The target is a site-specific integrase from Vibrio, possibly a single domain of it.

Target sequence: MTLLRQQLIDEMAVRRFSPKTHASYLRWVKELSTTYDLSPDLLTDQQISVYLRTLTTERSLSSSTCAQALNAILFFYRAVLNREF

Starting antibody Fv, numbered sequentially along each chain: VH: EVQLVESGAEVKKPGASVKVSCKASGYTLTRFFIHWVRQAPGQRLEWMGWIFPGLDFIKYSQKFQDRVTITRDTSASTAYMELSSLRSEDTAIYYCARGIDYDGGSSNGYFDDALQYWGQGTLVTVSS VL: QSALTQPASVSGSPGQSITISCTGTSSDIGGYDYVSWFQQHPGKAPKLMLYDDSKRPSGVSSRFSGSKSGNTASLTISGLQAEDEADYYCSSEGPDDPAVFGGGTKLTVL

A model of the two together, with the target as the first chain:
Amino acid sequence: MTLLRQQLIDEMAVRRFSPKTHASYLRWVKELSTTYDLSPDLLTDQQISVYLRTLTTERSLSSSTCAQALNAILFFYRAVLNREF
Amino acid sequence: EVQLVESGAEVKKPGASVKVSCKASGYTLTRFFIHWVRQAPGQRLEWMGWIFPGLDFIKYSQKFQDRVTITRDTSASTAYMELSSLRSEDTAIYYCARGIDYDGGSSNGYFDDALQYWGQGTLVTVSS
Amino acid sequence: QSALTQPASVSGSPGQSITISCTGTSSDIGGYDYVSWFQQHPGKAPKLMLYDDSKRPSGVSSRFSGSKSGNTASLTISGLQAEDEADYYCSSEGPDDPAVFGGGTKLTVL
Repeated sequence: MTLLRQQLIDEMAVRRFSPKTHASYLRWVKELSTTYDLSPDLLTDQQISVYLRTLTTERSLSSSTCAQALNAILFFYRAVLNREF
Repeated sequence: EVQLVESGAEVKKPGASVKVSCKASGYTLTRFFIHWVRQAPGQRLEWMGWIFPGLDFIKYSQKFQDRVTITRDTSASTAYMELSSLRSEDTAIYYCARGIDYDGGSSNGYFDDALQYWGQGTLVTVSS
Repeated sequence: QSALTQPASVSGSPGQSITISCTGTSSDIGGYDYVSWFQQHPGKAPKLMLYDDSKRPSGVSSRFSGSKSGNTASLTISGLQAEDEADYYCSSEGPDDPAVFGGGTKLTVL
């Protein structure tokens, strides 16, 4: 977790993401990991899909917020883990 | 080159439904959001919803959520938007759009209003 | 209700510079939300001219520049040309919708 968190920070810094984007992406990836009590590199596509659906069905989050969550997750898996869905 | 090609113009009666297709080429459909945006004559652009085809994750505008359905067929590299219970005020051009390739080839894209690739638009006319 | 306010029209002569404003609430445009700008010629799809307040996609002329101050974003077109005559829309993330568009500004080149 700490190594992956630092890698996420480094990848965002290279791309010069805003402080708001940094905070948002760290929060979403941490929340995803905490939801399953697993390092995020161990999560399956299905687990990620289920997590995203709970943002709608259980938490009723806005379209804008759900997009932020998915962008954070996509960025982490692509940039840090070199993984596509 | 990235292209989004939409289905042809439609003429519909009030109460009918319309389904617009958006065929993507030049990139992998499952890797990017597809947004649907409409523009009535003389009006501003209006966001309707997005899909992330790779996870089949979809969100709708509150204005349209009871009448719009967004789907995809990944084997056909195509997204669809269906609007039901059509009214005359639904007369508009319907666009699909995809976000920019950010920072030199990263297609992770920042989900925001940086919609770089647009379909040519599908005119839907609703008349009695 | 998020709203982005643009002037209905602006005009300029070839070779001049013009500026189009886009004003929102602090939650829409303040220091944290990025603004995009679109050009739309009649009968055509919108074209992204600027994103992240001031960045140009590949193929967009350096005559187009953007800035943001407080709750107001600005699109500046220098060296105005006849082909710049079009409608221009700003957009930003809203609290509910990921893309909220301004009402548009018609640019006339005289």

All structures and binding outcomes here are computed predictions, and nothing has been measured.

The first variant is VH p.Phe52Ile + p.Asp103Asn. In CDR-H2, Phe52 rests against target Leu70 and Leu74, while Asp103 in CDR-H3 has no steady partner. The pair is predicted to be severely damaging. The antibody adopts a different pose, in which Ile52 only grazes target Thr56 and Leu70, although Asn103 reaches target Asn71, Leu74 and Arg78. A smaller, branched side chain probably cannot cover the two helical leucines as the ring does. The starting design is kept.

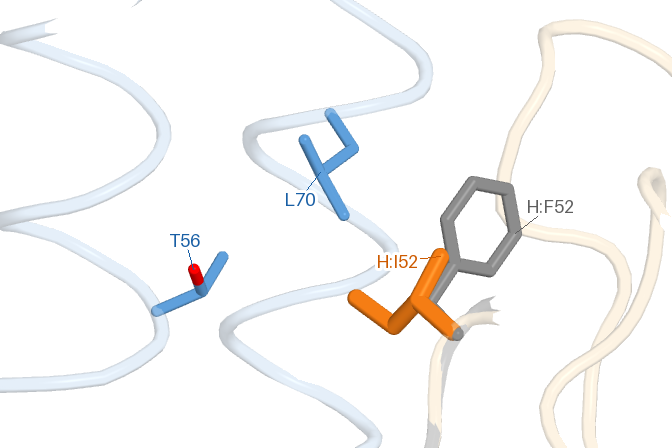
VH p.Phe52Ile near target Thr56 and Leu70, with the earlier binder laid onto the new pose, the old side chain gray, the new one orange and target residues blue. Each close-up shows one of several predicted models, with close polar atoms joined by dashes; the text counts only contacts that most of the models share.

In VH p.Phe57Ile + p.Ser107Gly, the CDR-H2 ring that touches target Leu52 and Cys66 is replaced along with an unengaged CDR-H3 serine. Predicted affinity decreases. Ile57 meets target Leu52, Arg53, Thr56 and Leu70, and Gly107 stays free, but VH Arg31 loses its salt bridge to target Glu84 and VL Glu93 its hydrogen bond to target Ser64. These distant losses may outweigh the new packing.

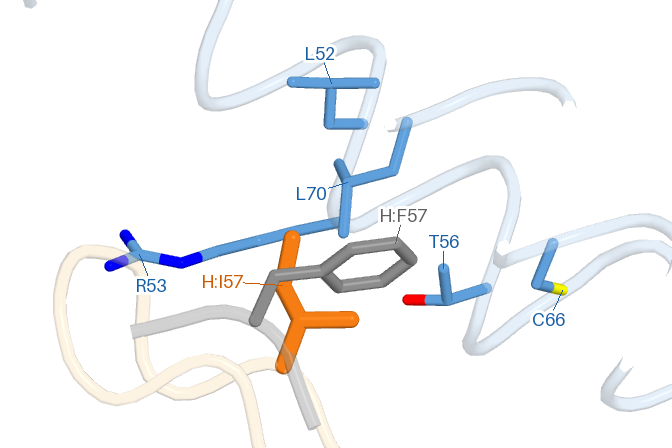
VH p.Phe57Ile among target Leu52, Arg53, Thr56, Cys66 and Leu70.

VH p.Phe52Ile + p.Phe57Met exchanges both phenylalanines, which together cover target Leu52, Cys66, Leu70 and Leu74. This is a much poorer predicted binder than the start. No reliable pose emerges, which suggests that hydrophobicity without aromatic shape is insufficient on this patch.

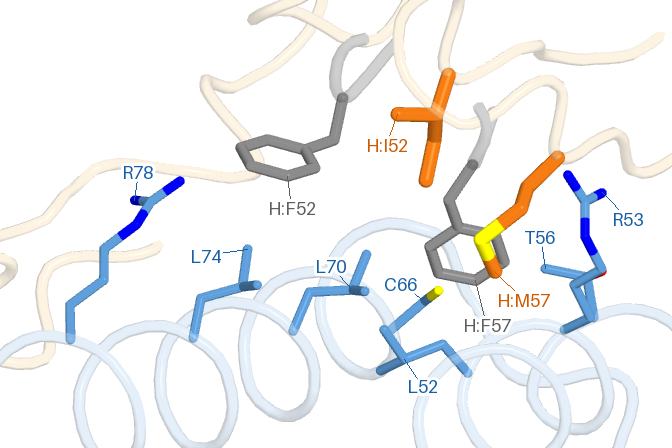
VH p.Phe52Ile + p.Phe57Met with target residues including Leu52, Cys66, Leu70 and Leu74.

VL p.Tyr32Leu + p.Gly94Trp alters a CDR-L1 tyrosine with no lasting contact and a CDR-L3 glycine whose backbone hydrogen-bonds to target Ser64. Predicted affinity decreases sharply, and the complex cannot be modelled with confidence. The loop may lack room for tryptophan where its backbone approaches the target so closely.

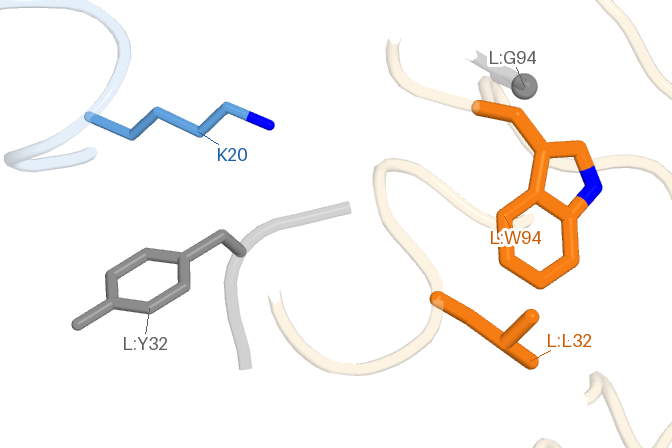
VL p.Tyr32Leu + p.Gly94Trp, laid onto the earlier pose, with target Lys20.

Still on the starting design, VH p.Phe33Val + p.Gly104Pro replaces a CDR-H1 ring lying against target Ala67, Leu70 and Asn71, and a CDR-H3 glycine with no steady contact. The combination is predicted to be advantageous and is carried forward. Val33 only brushes target Leu70, and Pro104 skims target Arg15 and Phe17. VH Leu55 gains contact with target Asp45, while VH Asn108 stops packing against target Arg78. These contacts do not readily explain the gain, though proline may help by stiffening the loop.

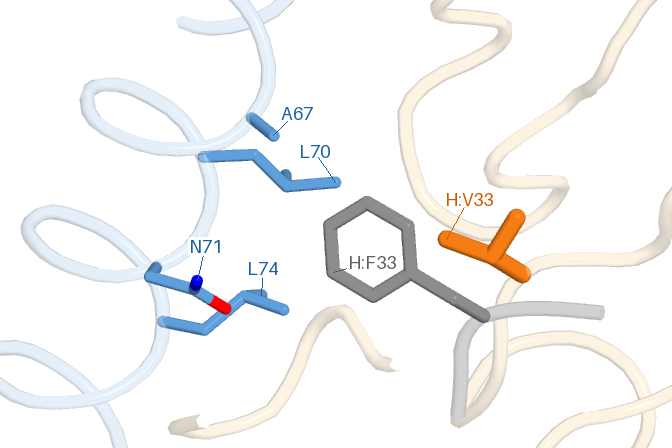
VH p.Phe33Val beside target Ala67, Leu70, Asn71 and Leu74.

VH p.Ser106Val + p.Ser107Pro changes adjacent CDR-H3 serines, neither of which holds the target. Predicted affinity increases, making this the best design so far. Pro107 settles against target Phe17 and Thr21, with Val106 lightly touching the same phenylalanine. Nearby, the VH Pro104 backbone bonds to target Arg15 and VH Tyr102 packs against target Arg78. The likely benefit is that the loop now engages a surface it had scarcely used.

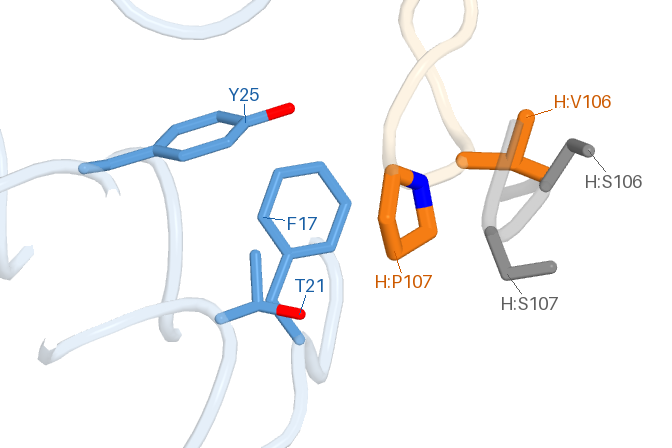
VH p.Ser106Val + p.Ser107Pro near target Phe17, Thr21 and Tyr25.

The next variant is VH p.Arg31Tyr + p.Tyr110Lys. Arg31 in CDR-H1 forms the salt bridge to target Glu84, while Tyr110 in CDR-H3 lies against target Leu74, Phe75 and Arg78 and bonds through its backbone to target Asn71. The mutations are predicted to be strongly damaging. Tyr31 keeps a backbone bond to target Arg78 and still touches the glutamate, but has no charge to pair with it. Lys110 barely reaches target Asn71. Loss of the ion pair, the aromatic packing or both could be responsible.

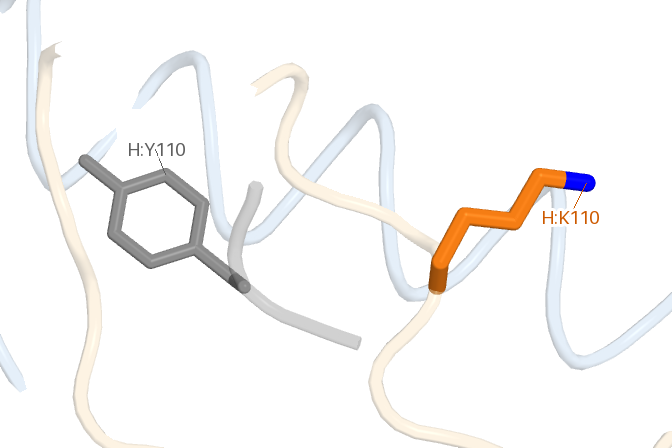
VH p.Tyr110Lys, with the earlier binder laid onto the new pose and no target residue drawn.

VH p.Val106Gly + VL p.Asp96His involves residues that only graze the target, at its Phe17 and Ser63 respectively. The result is a poorer predicted binder. VL His96 keeps the marginal contact, whereas VH Gly106 has none, and its loop neighbours lose packing against target Phe17 and Arg78 and the bond to target Arg15. Valine may therefore matter more for loop shape than for direct contact.

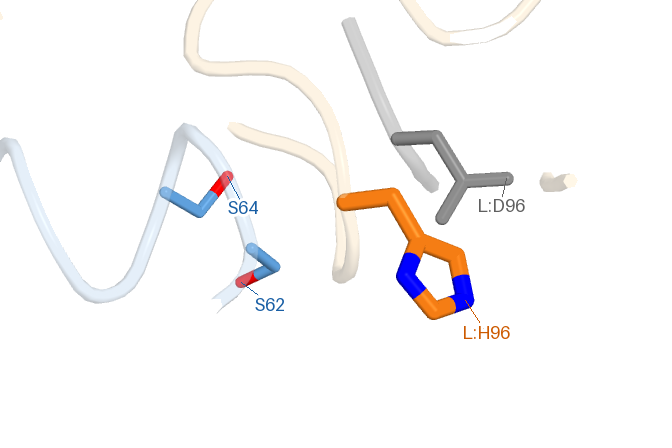
VL p.Asp96His near target Ser62 and Ser64.

In VH p.Tyr102Phe + p.Pro107Glu, the outgoing tyrosine both packs against and hydrogen-bonds to target Arg78, and the proline touches target Phe17 and Thr21. This is a better predicted binder and becomes the best design so far. Phe102 retains the packing without the hydrogen bond. Glu107 preserves the proline's contacts and adds hydrogen bonds to target Thr21 and to the backbone and side chain of target Ser18, while VH Asn108 gains one to target Tyr25. A carboxylate seems well suited to these donors where a target loop meets a helix, although neither mutation is tested alone.

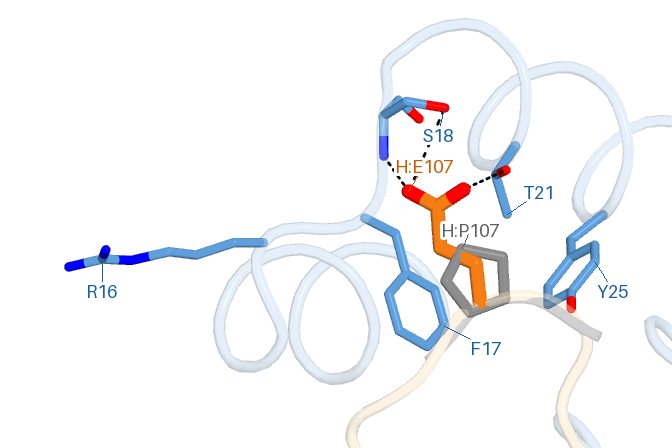
VH p.Pro107Glu with target Arg16, Phe17, Ser18, Thr21 and Tyr25.

VH p.Gly105Ser + p.Phe111Pro alters a CDR-H3 glycine that skims target Arg15 and Phe17, and a phenylalanine that covers target Ala67 and bonds through its backbone to target Asn71. Predicted affinity decreases. Ser105 leans on target Arg15, but VH Pro104 loses its bond to that residue, and Pro111 makes no steady contact. Proline has neither an aromatic ring nor a backbone NH, which plausibly explains its disengagement.

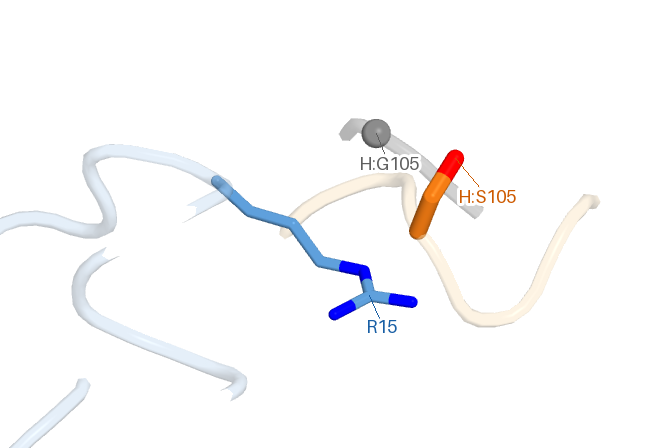
VH p.Gly105Ser beside target Arg15.

VH p.Phe52Arg + p.Phe102Tyr replaces the ring on target Leu70 and Leu74 and returns a hydroxyl to the ring on target Arg78. The variant is predicted to be severely damaging, and it yields no trustworthy pose. Since earlier designs accommodate VH Tyr102, the likelier cause is a charged arginine facing the leucines, not far from target Arg78.

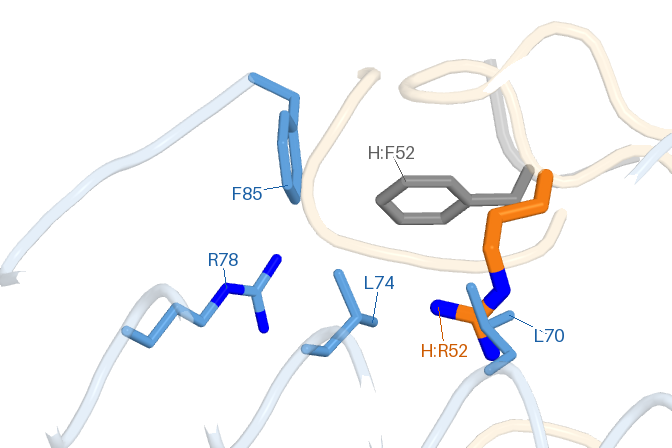
VH p.Phe52Arg, laid onto the earlier pose, with target Leu70, Leu74, Arg78 and Phe85.

VH p.Glu107Ala + p.Tyr110Leu changes the glutamate bonded to target Ser18 and Thr21 and the tyrosine spanning target Leu74, Phe75 and Arg78. Predicted affinity decreases greatly. Ala107 touches only target Phe17, and Leu110 meets target Leu70 and Leu74 without the backbone bond to target Asn71. Alanine cannot reproduce the polar network, and leucine probably fits the helix less well than a flat ring.

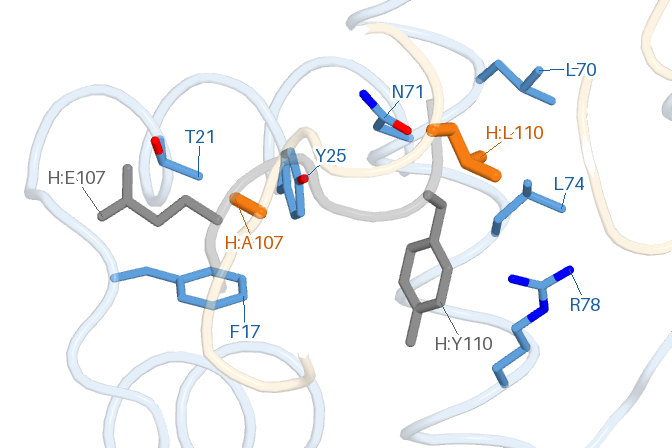
VH p.Glu107Ala + p.Tyr110Leu with target residues including Phe17, Thr21, Leu70, Asn71 and Leu74.

VH p.Phe102Tyr + VL p.Pro98Ala modifies the ring against target Arg78 and a CDR-L3 proline in faint contact with target Ser63. This is a far poorer predicted binder, with no dependable placement on the target. The old contacts do not account for so large an effect, but the proline may support the conformation of CDR-L3.

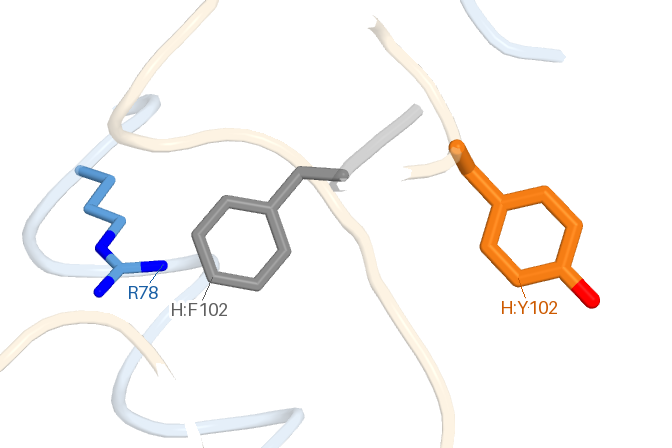
VH p.Phe102Tyr, laid onto the earlier pose, beside target Arg78.

In VH p.Gly54Ser + p.Asn108Ser, the CDR-H2 glycine just reaches target Phe85, while the CDR-H3 asparagine hydrogen-bonds to target Tyr25 and packs against it and target Asn71. The pair is predicted to be highly damaging. Ser54 sits more firmly on target Phe85, but Ser108 retains only a glancing contact with target Asn71, to which VH Tyr110 no longer bonds. Serine is probably too short to bridge the two target helices as asparagine does.

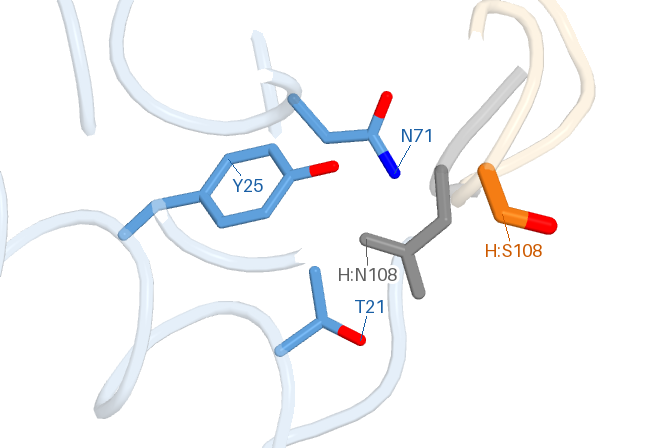
VH p.Asn108Ser near target Thr21, Tyr25 and Asn71.

VH p.Glu107Met + p.Tyr110Phe returns to the glutamate at target Ser18 and Thr21 and the tyrosine at target Leu74, Phe75 and Arg78. Predicted affinity decreases steeply. Met107 merely packs against target Thr21. Phe110 touches target Asn71, Leu74 and Arg78 but lacks the backbone bond, and VH Asn108 loses its bonds to target Tyr25. Similar size apparently cannot make up for the missing polar groups, although the roles of carboxylate and hydroxyl cannot be separated.

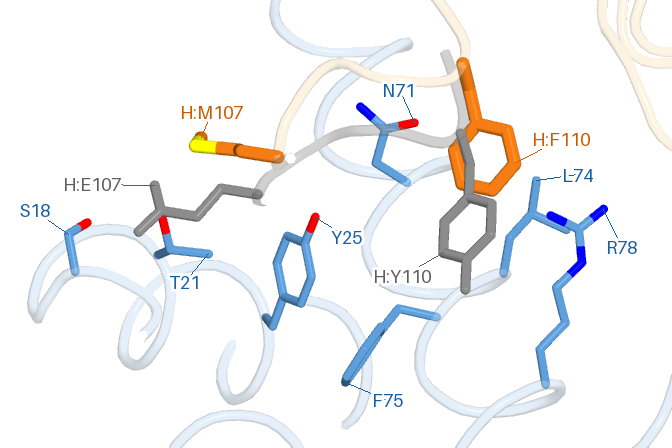
VH p.Glu107Met + p.Tyr110Phe with target residues including Ser18, Thr21, Asn71, Leu74 and Arg78.

VH p.Asp56Asn + VL p.Pro98Leu changes a CDR-H2 aspartate at the edge of target Ser49 and Arg53, together with the proline near target Ser63. The variant is predicted to be very damaging, and its binding mode is unresolved. Both replacements of VL Pro98 coincide with an uncertain pose, consistent with a structural role, though removing a negative charge near target Arg53 may also contribute.

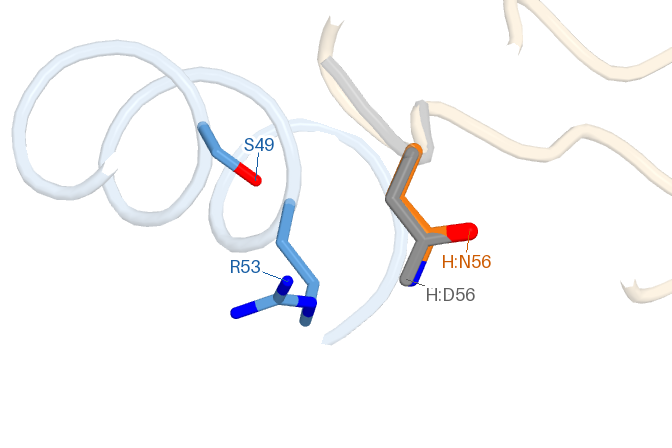
VH p.Asp56Asn, laid onto the earlier pose, with target Ser49 and Arg53.

VH p.Glu107Tyr + p.Tyr110Leu puts a ring in place of the glutamate that holds target Ser18 and Thr21, and leucine in place of the ring on target Leu74, Phe75 and Arg78. It is a much poorer predicted binder. Tyr107 lies against target Phe75 instead, Leu110 keeps only target Leu74, and VH Asn108 loses its backbone bond to target Tyr25. The tyrosine seems unable to occupy the glutamate's polar site, while leucine again covers less of the helix.

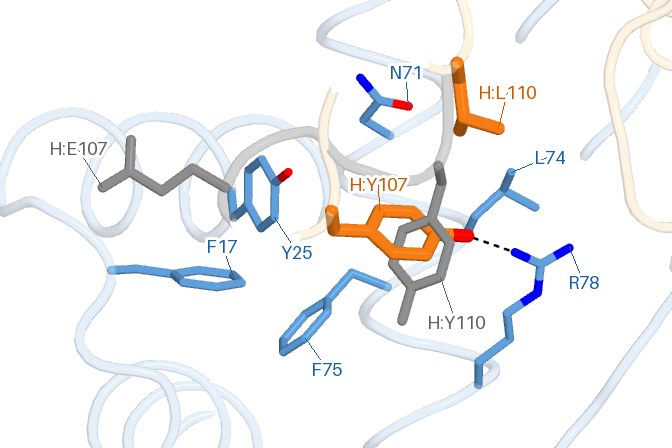
VH p.Glu107Tyr + p.Tyr110Leu, with the earlier binder laid onto the new pose, near target Phe17, Tyr25, Leu74 and Phe75.

VH p.Ile58Gln + p.Pro104Val replaces a CDR-H2 isoleucine that brushes target Thr56 and the proline whose backbone bonds to target Arg15. Predicted affinity decreases. Gln58 remains peripheral, while Val104 trades that bond for packing against target Phe75, Arg78 and Ala79. Despite some new contacts nearby, VH Tyr110 loses target Phe75 and VH Phe111 its bond to target Asn71. Without proline, the loop may rearrange at its neighbours' expense.

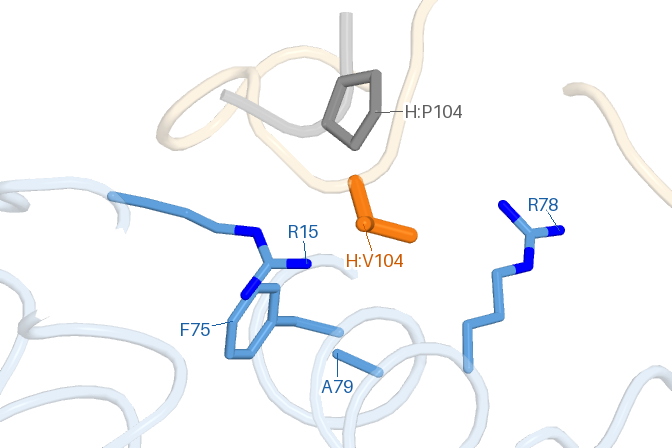
VH p.Pro104Val with target Arg15, Phe75, Arg78 and Ala79.

The best design overall differs from the start by VH p.Phe33Val + p.Tyr102Phe + p.Gly104Pro + p.Ser106Val + p.Ser107Glu, with VL unchanged. It is a far better predicted binder than the start, and its interface is modelled confidently.

Final sequence: VH: EVQLVESGAEVKKPGASVKVSCKASGYTLTRFVIHWVRQAPGQRLEWMGWIFPGLDFIKYSQKFQDRVTITRDTSASTAYMELSSLRSEDTAIYYCARGIDFDPGVENGYFDDALQYWGQGTLVTVSS VL: QSALTQPASVSGSPGQSITISCTGTSSDIGGYDYVSWFQQHPGKAPKLMLYDDSKRPSGVSSRFSGSKSGNTASLTISGLQAEDEADYYCSSEGPDDPAVFGGGTKLTVL

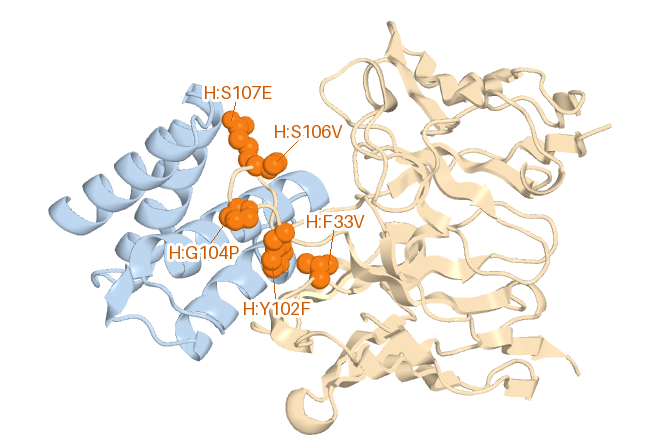
The whole final complex, with the target pale blue, the binder pale orange and the side chains that differ from the start as orange spheres.

Against this target, the predictions favor hydrophobic coverage of the helices, bordered by well-placed polar groups. Aromatic VH Phe52 and Phe57, with aliphatic VH Leu55, cover the surface around target Leu52, Cys66, Leu70 and Leu74. The rings of VH Phe102, Tyr110 and Phe111 line the stretch from target Ala67 to Arg78, whereas a ring at VH position 33 appears dispensable. The favored polar partners are VH Glu107 for target Ser18 and Thr21, VH Asn108 for target Tyr25, VH Arg31 for target Glu84 and VL Glu93 for target Ser64.

The predictions also favor keeping residues that probably shape the loops, namely VH Pro104 and Val106 and VL Gly94 and Pro98. They disfavor a smaller or charged residue at VH position 52, a shorter one at VH position 108, and replacement of VH Glu107 and Tyr110 together. New local packing tends not to pay when established hydrogen bonds are lost elsewhere. Because every variant carries paired mutations, these preferences for individual positions remain inferences.